Q: How can a small helical binder grip a surface where greasy side chains lie among charged groups and exposed loop backbone? That is the problem posed by this DUF3299 domain-containing protein from Bacteroidota.

The target sequence, possibly a single domain, is: MKKLLVILFISLVSNPVMAQKVVPWELLAVPYSTTPDGLYEPQFPSYLDPYELQEVVLQGYLVPVDVEGSQYALSRYAFSSCFFCGNAAPNTVVELVFKERPDALITDQFVVVRGLLVLNKKDPYRLFFILKNVEFAG

The starting minibinder, of 69 residues, is: SRYFIRYILYKIEMLLFAHLVNTPEAYELYKKYNKRLEEVKGNDIAENKVGKEFKKEGQELVEKIKAQQ

The predicted pose of the binder on its target:
Amino acid sequence: MKKLLVILFISLVSNPVMAQKVVPWELLAVPYSTTPDGLYEPQFPSYLDPYELQEVVLQGYLVPVDVEGSQYALSRYAFSSCFFCGNAAPNTVVELVFKERPDALITDQFVVVRGLLVLNKKDPYRLFFILKNVEFAG
Amino acid sequence: SRYFIRYILYKIEMLLFAHLVNTPEAYELYKKYNKRLEEVKGNDIAENKVGKEFKKEGQELVEKIKAQQ
């Protein structure tokens, strides 16, 4: 049996998510500083470069930003697990731009999503991490 | 300029507070502070003040509810 044929067979059978990269929250836990006037300044370590502008899979708690459900974020932590423990850190929340907005308001539900990962280096009006063209994956 | 991160984080926190506590008083507190936060959008110092006041009043409400249980 040719080595090339074995490699192709293993790849086809054993890699059901061959084109997708699962990104754990530990990789998103980037250092940041705060200015005296409350601005956040993130640092994006070079280990994130392979994920920038790539389709990735994230998991976390889906939270609405508004009552109409027009904006969502993905949170590392369930809000129910520690009420008032502190402000959510900016590296524990990912902004979500859904391909198609969810039909119903979903809050604090654990979900798996996929989308295009953007490292927000320039726009002070957006979160550190933005996932674009988001779809539910689980 | 607008610092969307602080504004967004407070909106998430306030809305989730109301949903998790799930009492009429919690939703009234959310409505009060959501309006105040919108009025100061883009002013980082005022946004932080609104957020801190919400956390204080929210914690007091939760303690009051627990004491009545």

A: It has to cover nonpolar surface while finding partners for the polar groups it takes out of water. Every structure and change in binding described here is computed by a predictive model, not measured. Each variant is made from, and compared with, the best design so far, called the reference.

Q: Y30, in the binder's second helix, rests against target V67. What does Y30→V do?

A: Computed binding goes down, and the binder has no reliable placement. Valine may be too short to cover V67.

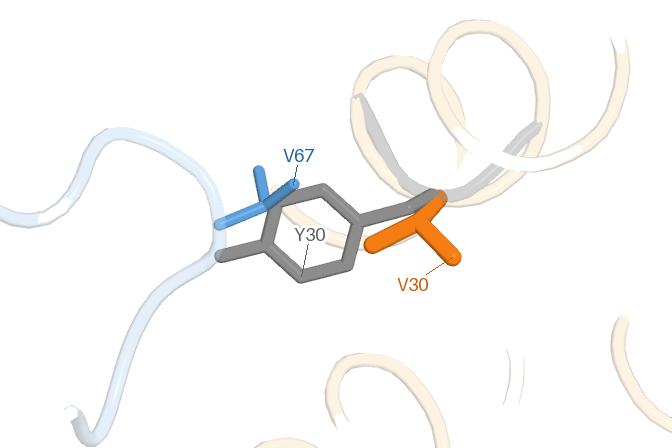
Y30→V near target V67, with the old binder laid onto the new pose, the old side chain gray, the new one orange and target residues blue. Each close-up shows one of several predicted models, with close polar atoms joined by dashes; the discussion ignores those that don't recur across predictions.

Q: L16, in the binder's first helix, touches target V63, F79 and T107. How about L16→M?

A: Computed binding goes up sharply, and this becomes the reference. Methionine keeps those neighbors and adds target P64 and D108, probably because its longer, unbranched chain follows the surface better.

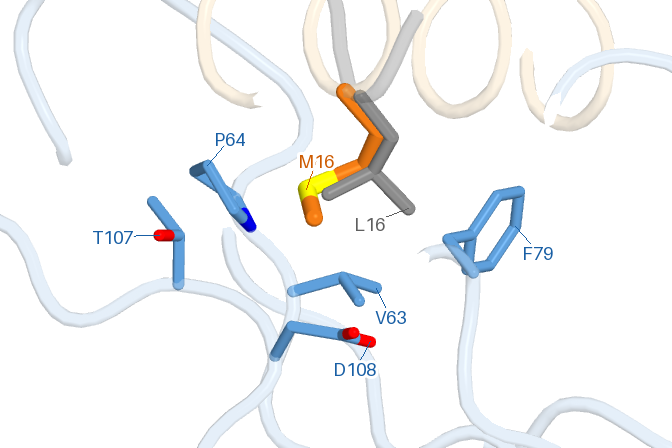
L16→M among target V63, P64, F79, T107 and D108.

Q: Next door, binder F17 leans on target F84. What happens with F17→K?

A: The variant is far less likely to bind, by the model, and its pose is uncertain. Lysine presumably replaces favorable aromatic packing with a charge beside a greasy ring.

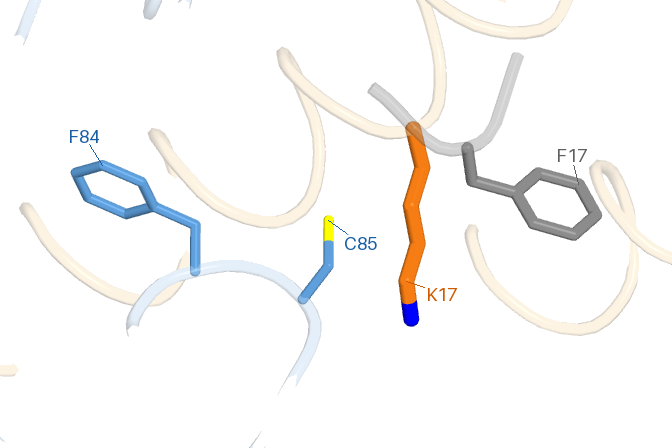
F17→K beside target F84 and C85.

Q: Binder R6 hydrogen-bonds to target Y40 and the G38 backbone, while binder F54 has no steady partner. What of R6→L/F54→Y?

A: It is a poorer predicted binder. L6 still touches target Y40, and Y54 reaches target F84, but arginine's hydrogen bonds are gone. That loss is a plausible cause, though this pair cannot separate the substitutions.

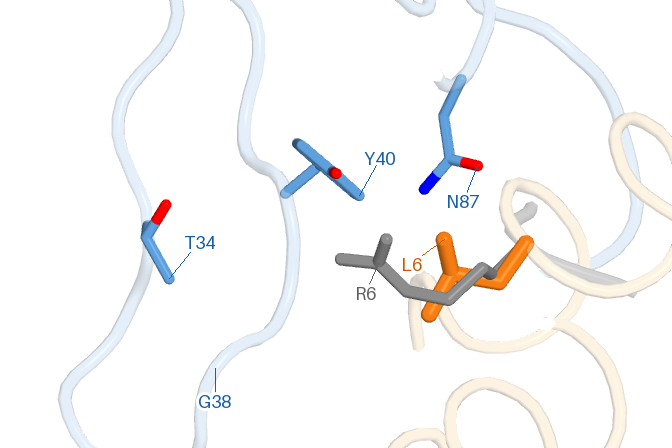
R6→L with target T34, G38, Y40 and N87.

Q: Binder S1 only grazes target Y40, E41 and P42. Does S1→A matter?

A: Computed binding is about the same, so the reference stays. Alanine brushes those residues and target K121, suggesting that the hydroxyl contributes little in this design.

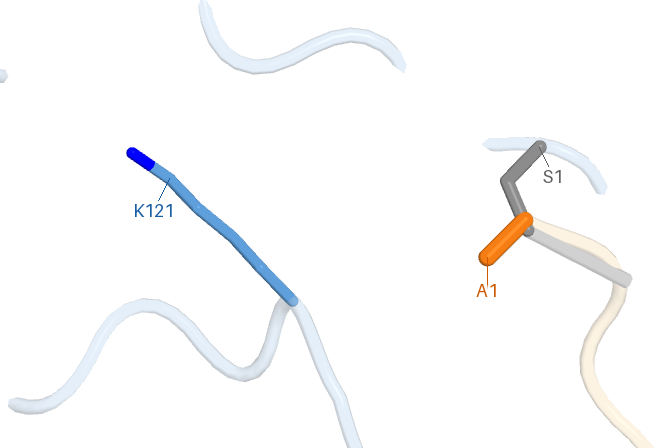
S1→A near target K121.

Q: Binder I5, just before the first helix, contacts target Y40, P90, R126, L127 and F128. What if it changes along with the lightly touching S1, in S1→Y/I5→W?

A: Computed binding falls. Y1 meets target K122, while W5 picks up target A88, A89 and V93 but gives up R126 and F128. The extra bulk may seat this end of the binder less well, and either substitution could be responsible.

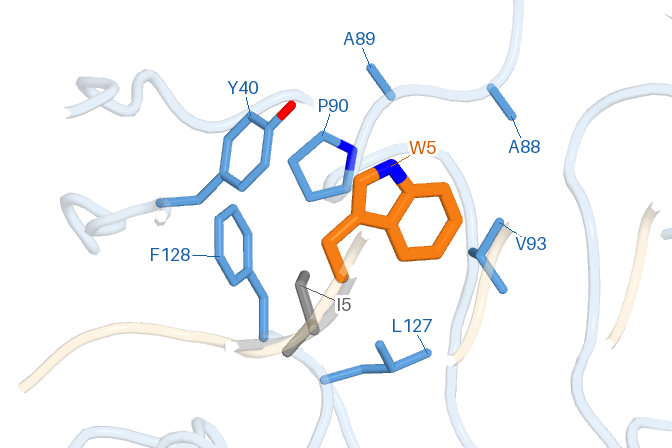
I5→W among target Y40, A88, A89, P90, V93, L127 and F128.

Q: In the first helix, L9 touches target V93, and I12 lies against target V63, V65 and F79. How does L9→V/I12→W fare?

A: It is a much poorer predicted binder, with no dependable pose. Valine may leave a gap, tryptophan may crowd its neighbors, or both.

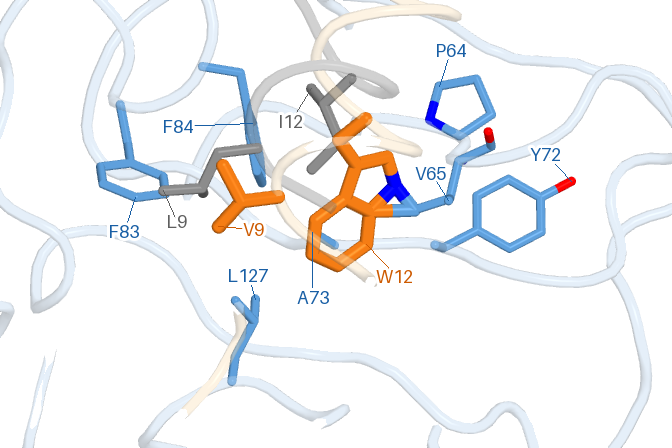
L9→V/I12→W with target P64, V65, Y72, A73, F83, F84 and L127.

Q: And I12→R alone, against that same patch?

A: Computed binding drops steeply, and the model cannot settle on a placement. Burying a charge against valines and phenylalanine is probably too costly.

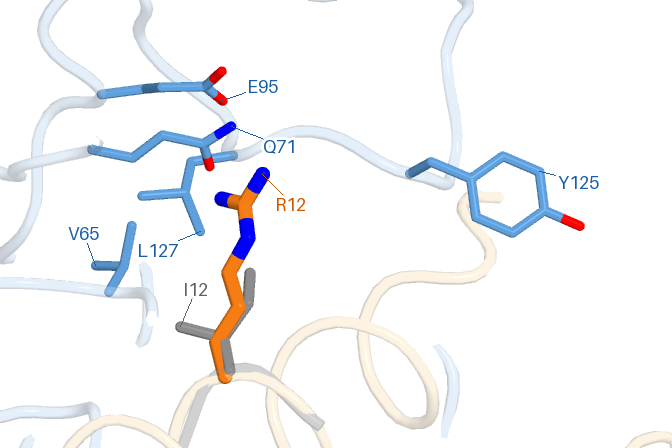
I12→R with target V65, Q71, E95, Y125 and L127, the old binder overlaid on the new pose.

Q: Binder L15 covers target P64, D66 and V67. What follows from L15→G?

A: By the model, binding becomes far less likely. Glycine merely skims target V65. Losing the side chain likely removes useful packing, and glycine may also loosen the helix.

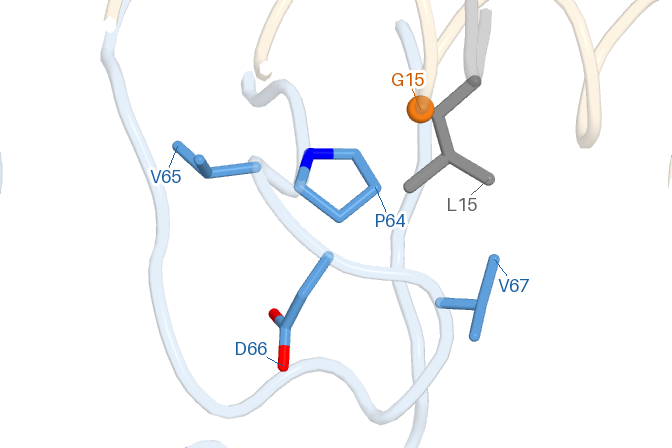
L15→G beside target P64, V65, D66 and V67.

Q: Binder I5 still sits among target Y40, P90 and R126 through F128. What does I5→S give?

A: A far better predicted binder, which becomes the reference with M16 retained. S5 touches target Y125, and its backbone hydrogen-bonds to that of target P124. Binder Y3 shifts from target Y40 to T35, L39 and E41. A small residue seems to let the whole segment settle differently, so isoleucine's extensive contacts did not necessarily mean a good fit.

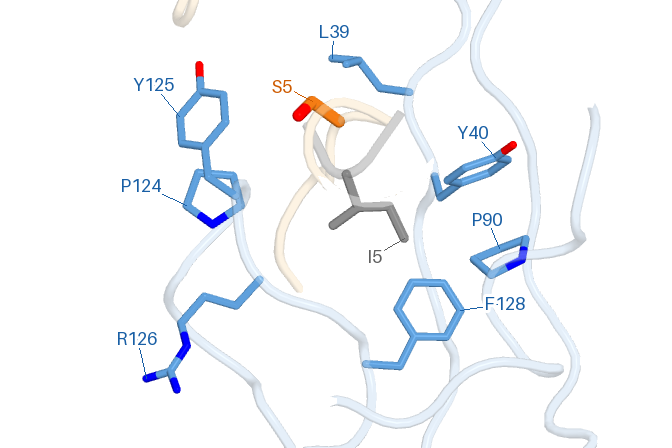
I5→S with target L39, Y40, P90, P124, Y125, R126 and F128.

Q: Binder E13 now touches target G86 and hydrogen-bonds to the backbone of N87 and A88. What about E13→Q?

A: Computed binding goes down. Glutamine only brushes target F79, F83, G86 and N87, and binder R6 also loses its hold on target N87 and A88. The shapes are similar, so the charged carboxylate is probably the better partner for this loop's backbone NH groups.

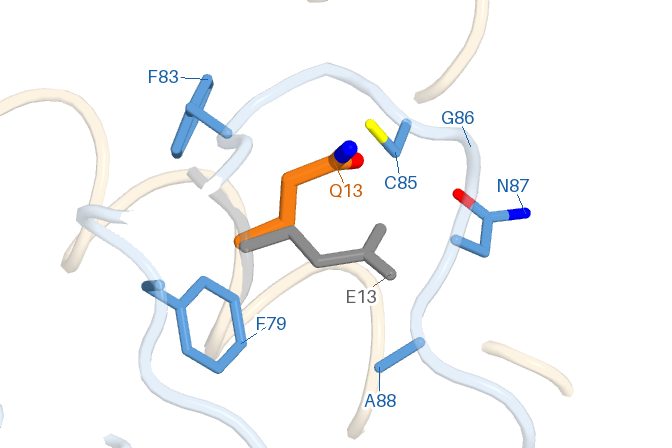
E13→Q near target F79, F83 and C85 through A88.

Q: Binder K55 lightly touches target G86 and N87, on the loop that E13 holds. What does E13→R/K55→R do?

A: This variant is much less likely to bind, by the model. R13 instead contacts target F84 and bonds to its backbone, while R55 finds no lasting partner. Arginine cannot replace glutamate as a hydrogen-bond acceptor, a likely factor, although neither substitution is isolated.

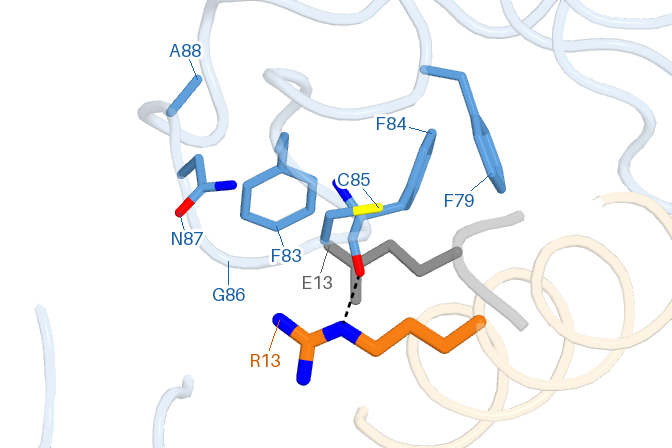
E13→R with target F79 and F83 through A88.

Q: K66, in the binder's third helix, makes no consistent target contact. And K66→I?

A: Computed binding is essentially unchanged, and the reference keeps lysine. Isoleucine makes no steady contact either, as expected outside the interface.

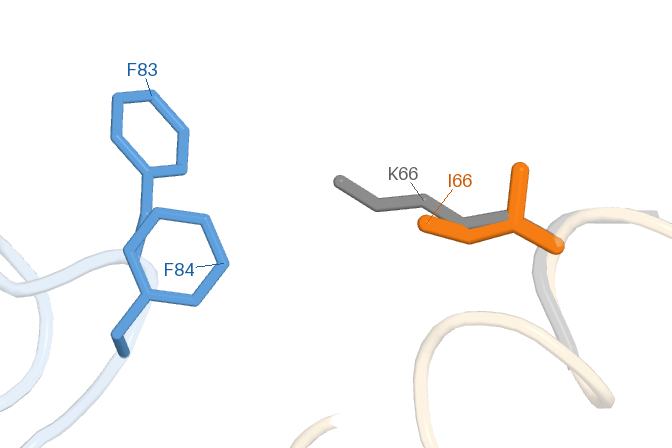
K66→I with target F83 and F84.

Q: Binder R6 now lies against target Y40 and N87, hydrogen-bonding to Y40 and the A88 backbone. What does R6→L do by itself?

A: It makes a far poorer predicted binder, without a trustworthy pose. Arginine appears to tie the target's strand to its loop through bonds that leucine's side chain cannot form. That also fits the earlier decline with R6→L/F54→Y.

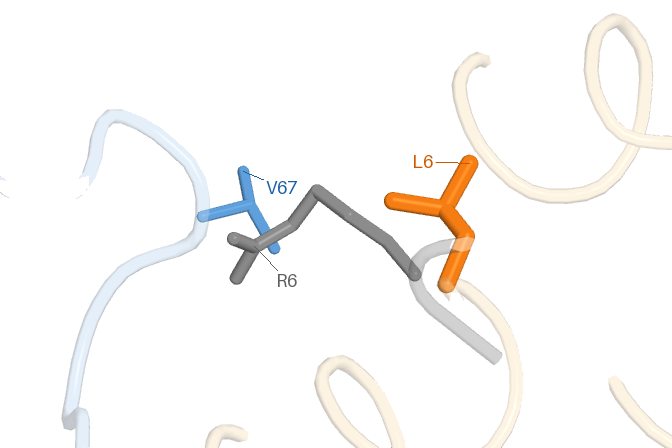
R6→L with target V67, the old binder superimposed on the new pose.

Q: Binder F4 pairs backbones with target Y40 and nestles among Y40, P42, N120, K121, D123, P124 and F128. With E13 still holding its loop, what comes of F4→L/E13→V?

A: A large fall in computed binding. L4 keeps the backbone bond but packs against only target P42, P124 and F128. V13 loses the loop hydrogen bonds and just grazes target F79 and A88. Reduced packing and lost polar bonds may both contribute, in unknown shares.

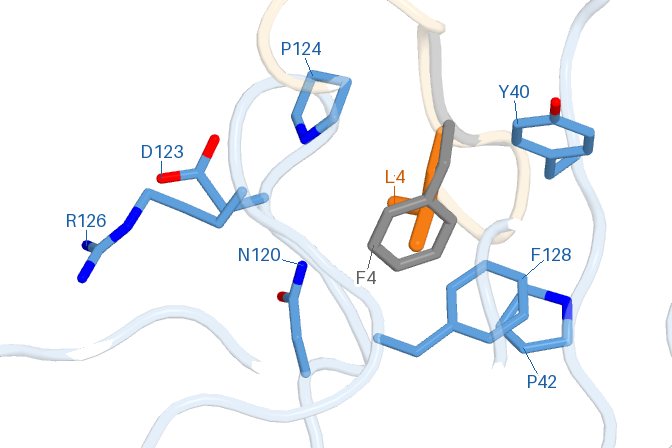
F4→L among target Y40, P42, N120, D123, P124, R126 and F128.

Q: Binder R2 touches target K122, and binder D44, in the third helix, touches target L39. How does R2→I/D44→P compare?

A: Computed binding goes up, and both substitutions enter the reference. I2 lies along target K121 through P124, P44 keeps the contact with target L39, and binder E47 gains a hydrogen bond to target Y125. Isoleucine may ease repulsion from the target's lysines, while proline may steady the helix start and removes an acid near target D37. Neither can be credited alone.

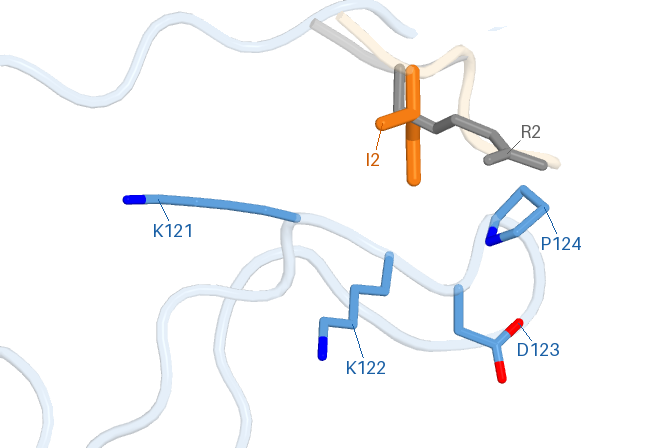
R2→I along target K121, K122, D123 and P124.

Q: Which design comes out best overall?

A: The one carrying R2→I/I5→S/L16→M/D44→P. It is a far better predicted binder than the start, with a confidently modelled interface.

Its sequence is: SIYFSRYILYKIEMLMFAHLVNTPEAYELYKKYNKRLEEVKGNPIAENKVGKEFKKEGQELVEKIKAQQ

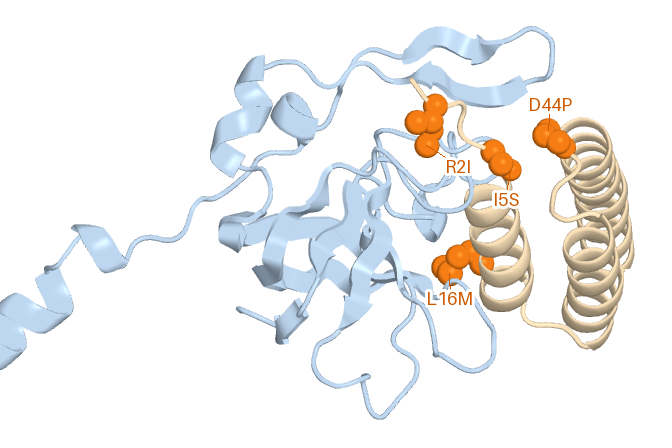
The whole final complex, with the target pale blue, the binder pale orange and side chains that differ from the start as orange spheres.

Q: So what does this target want from a binder?

A: The predictions favor a first helix with a fitted nonpolar face: I12, L15 and a flexible M16 over target V63 through V67 and F79, with L9 near target V93. Beside it, they favor arginine at binder position 6 and glutamate at 13, bonding to the target backbone around N87 and A88.

Ahead of the helix, they favor a small serine at 5, with aromatic F4 tucked between target Y40 and P124, though that ring is never varied alone. Binder I2 and P44 are favored as a pair. The binder's aromatic F17 and Y30 also seem worth keeping, although the final contacts do not explain why. Alanine at 1 and isoleucine at 66 make little difference.

The predictions argue against positive charge at binder positions 12 or 17, glycine at 15, and giving up the hydrogen bonds at 6 or 13. Tryptophan at 5 or 12 also looks unfavorable, on the weaker evidence of paired substitutions.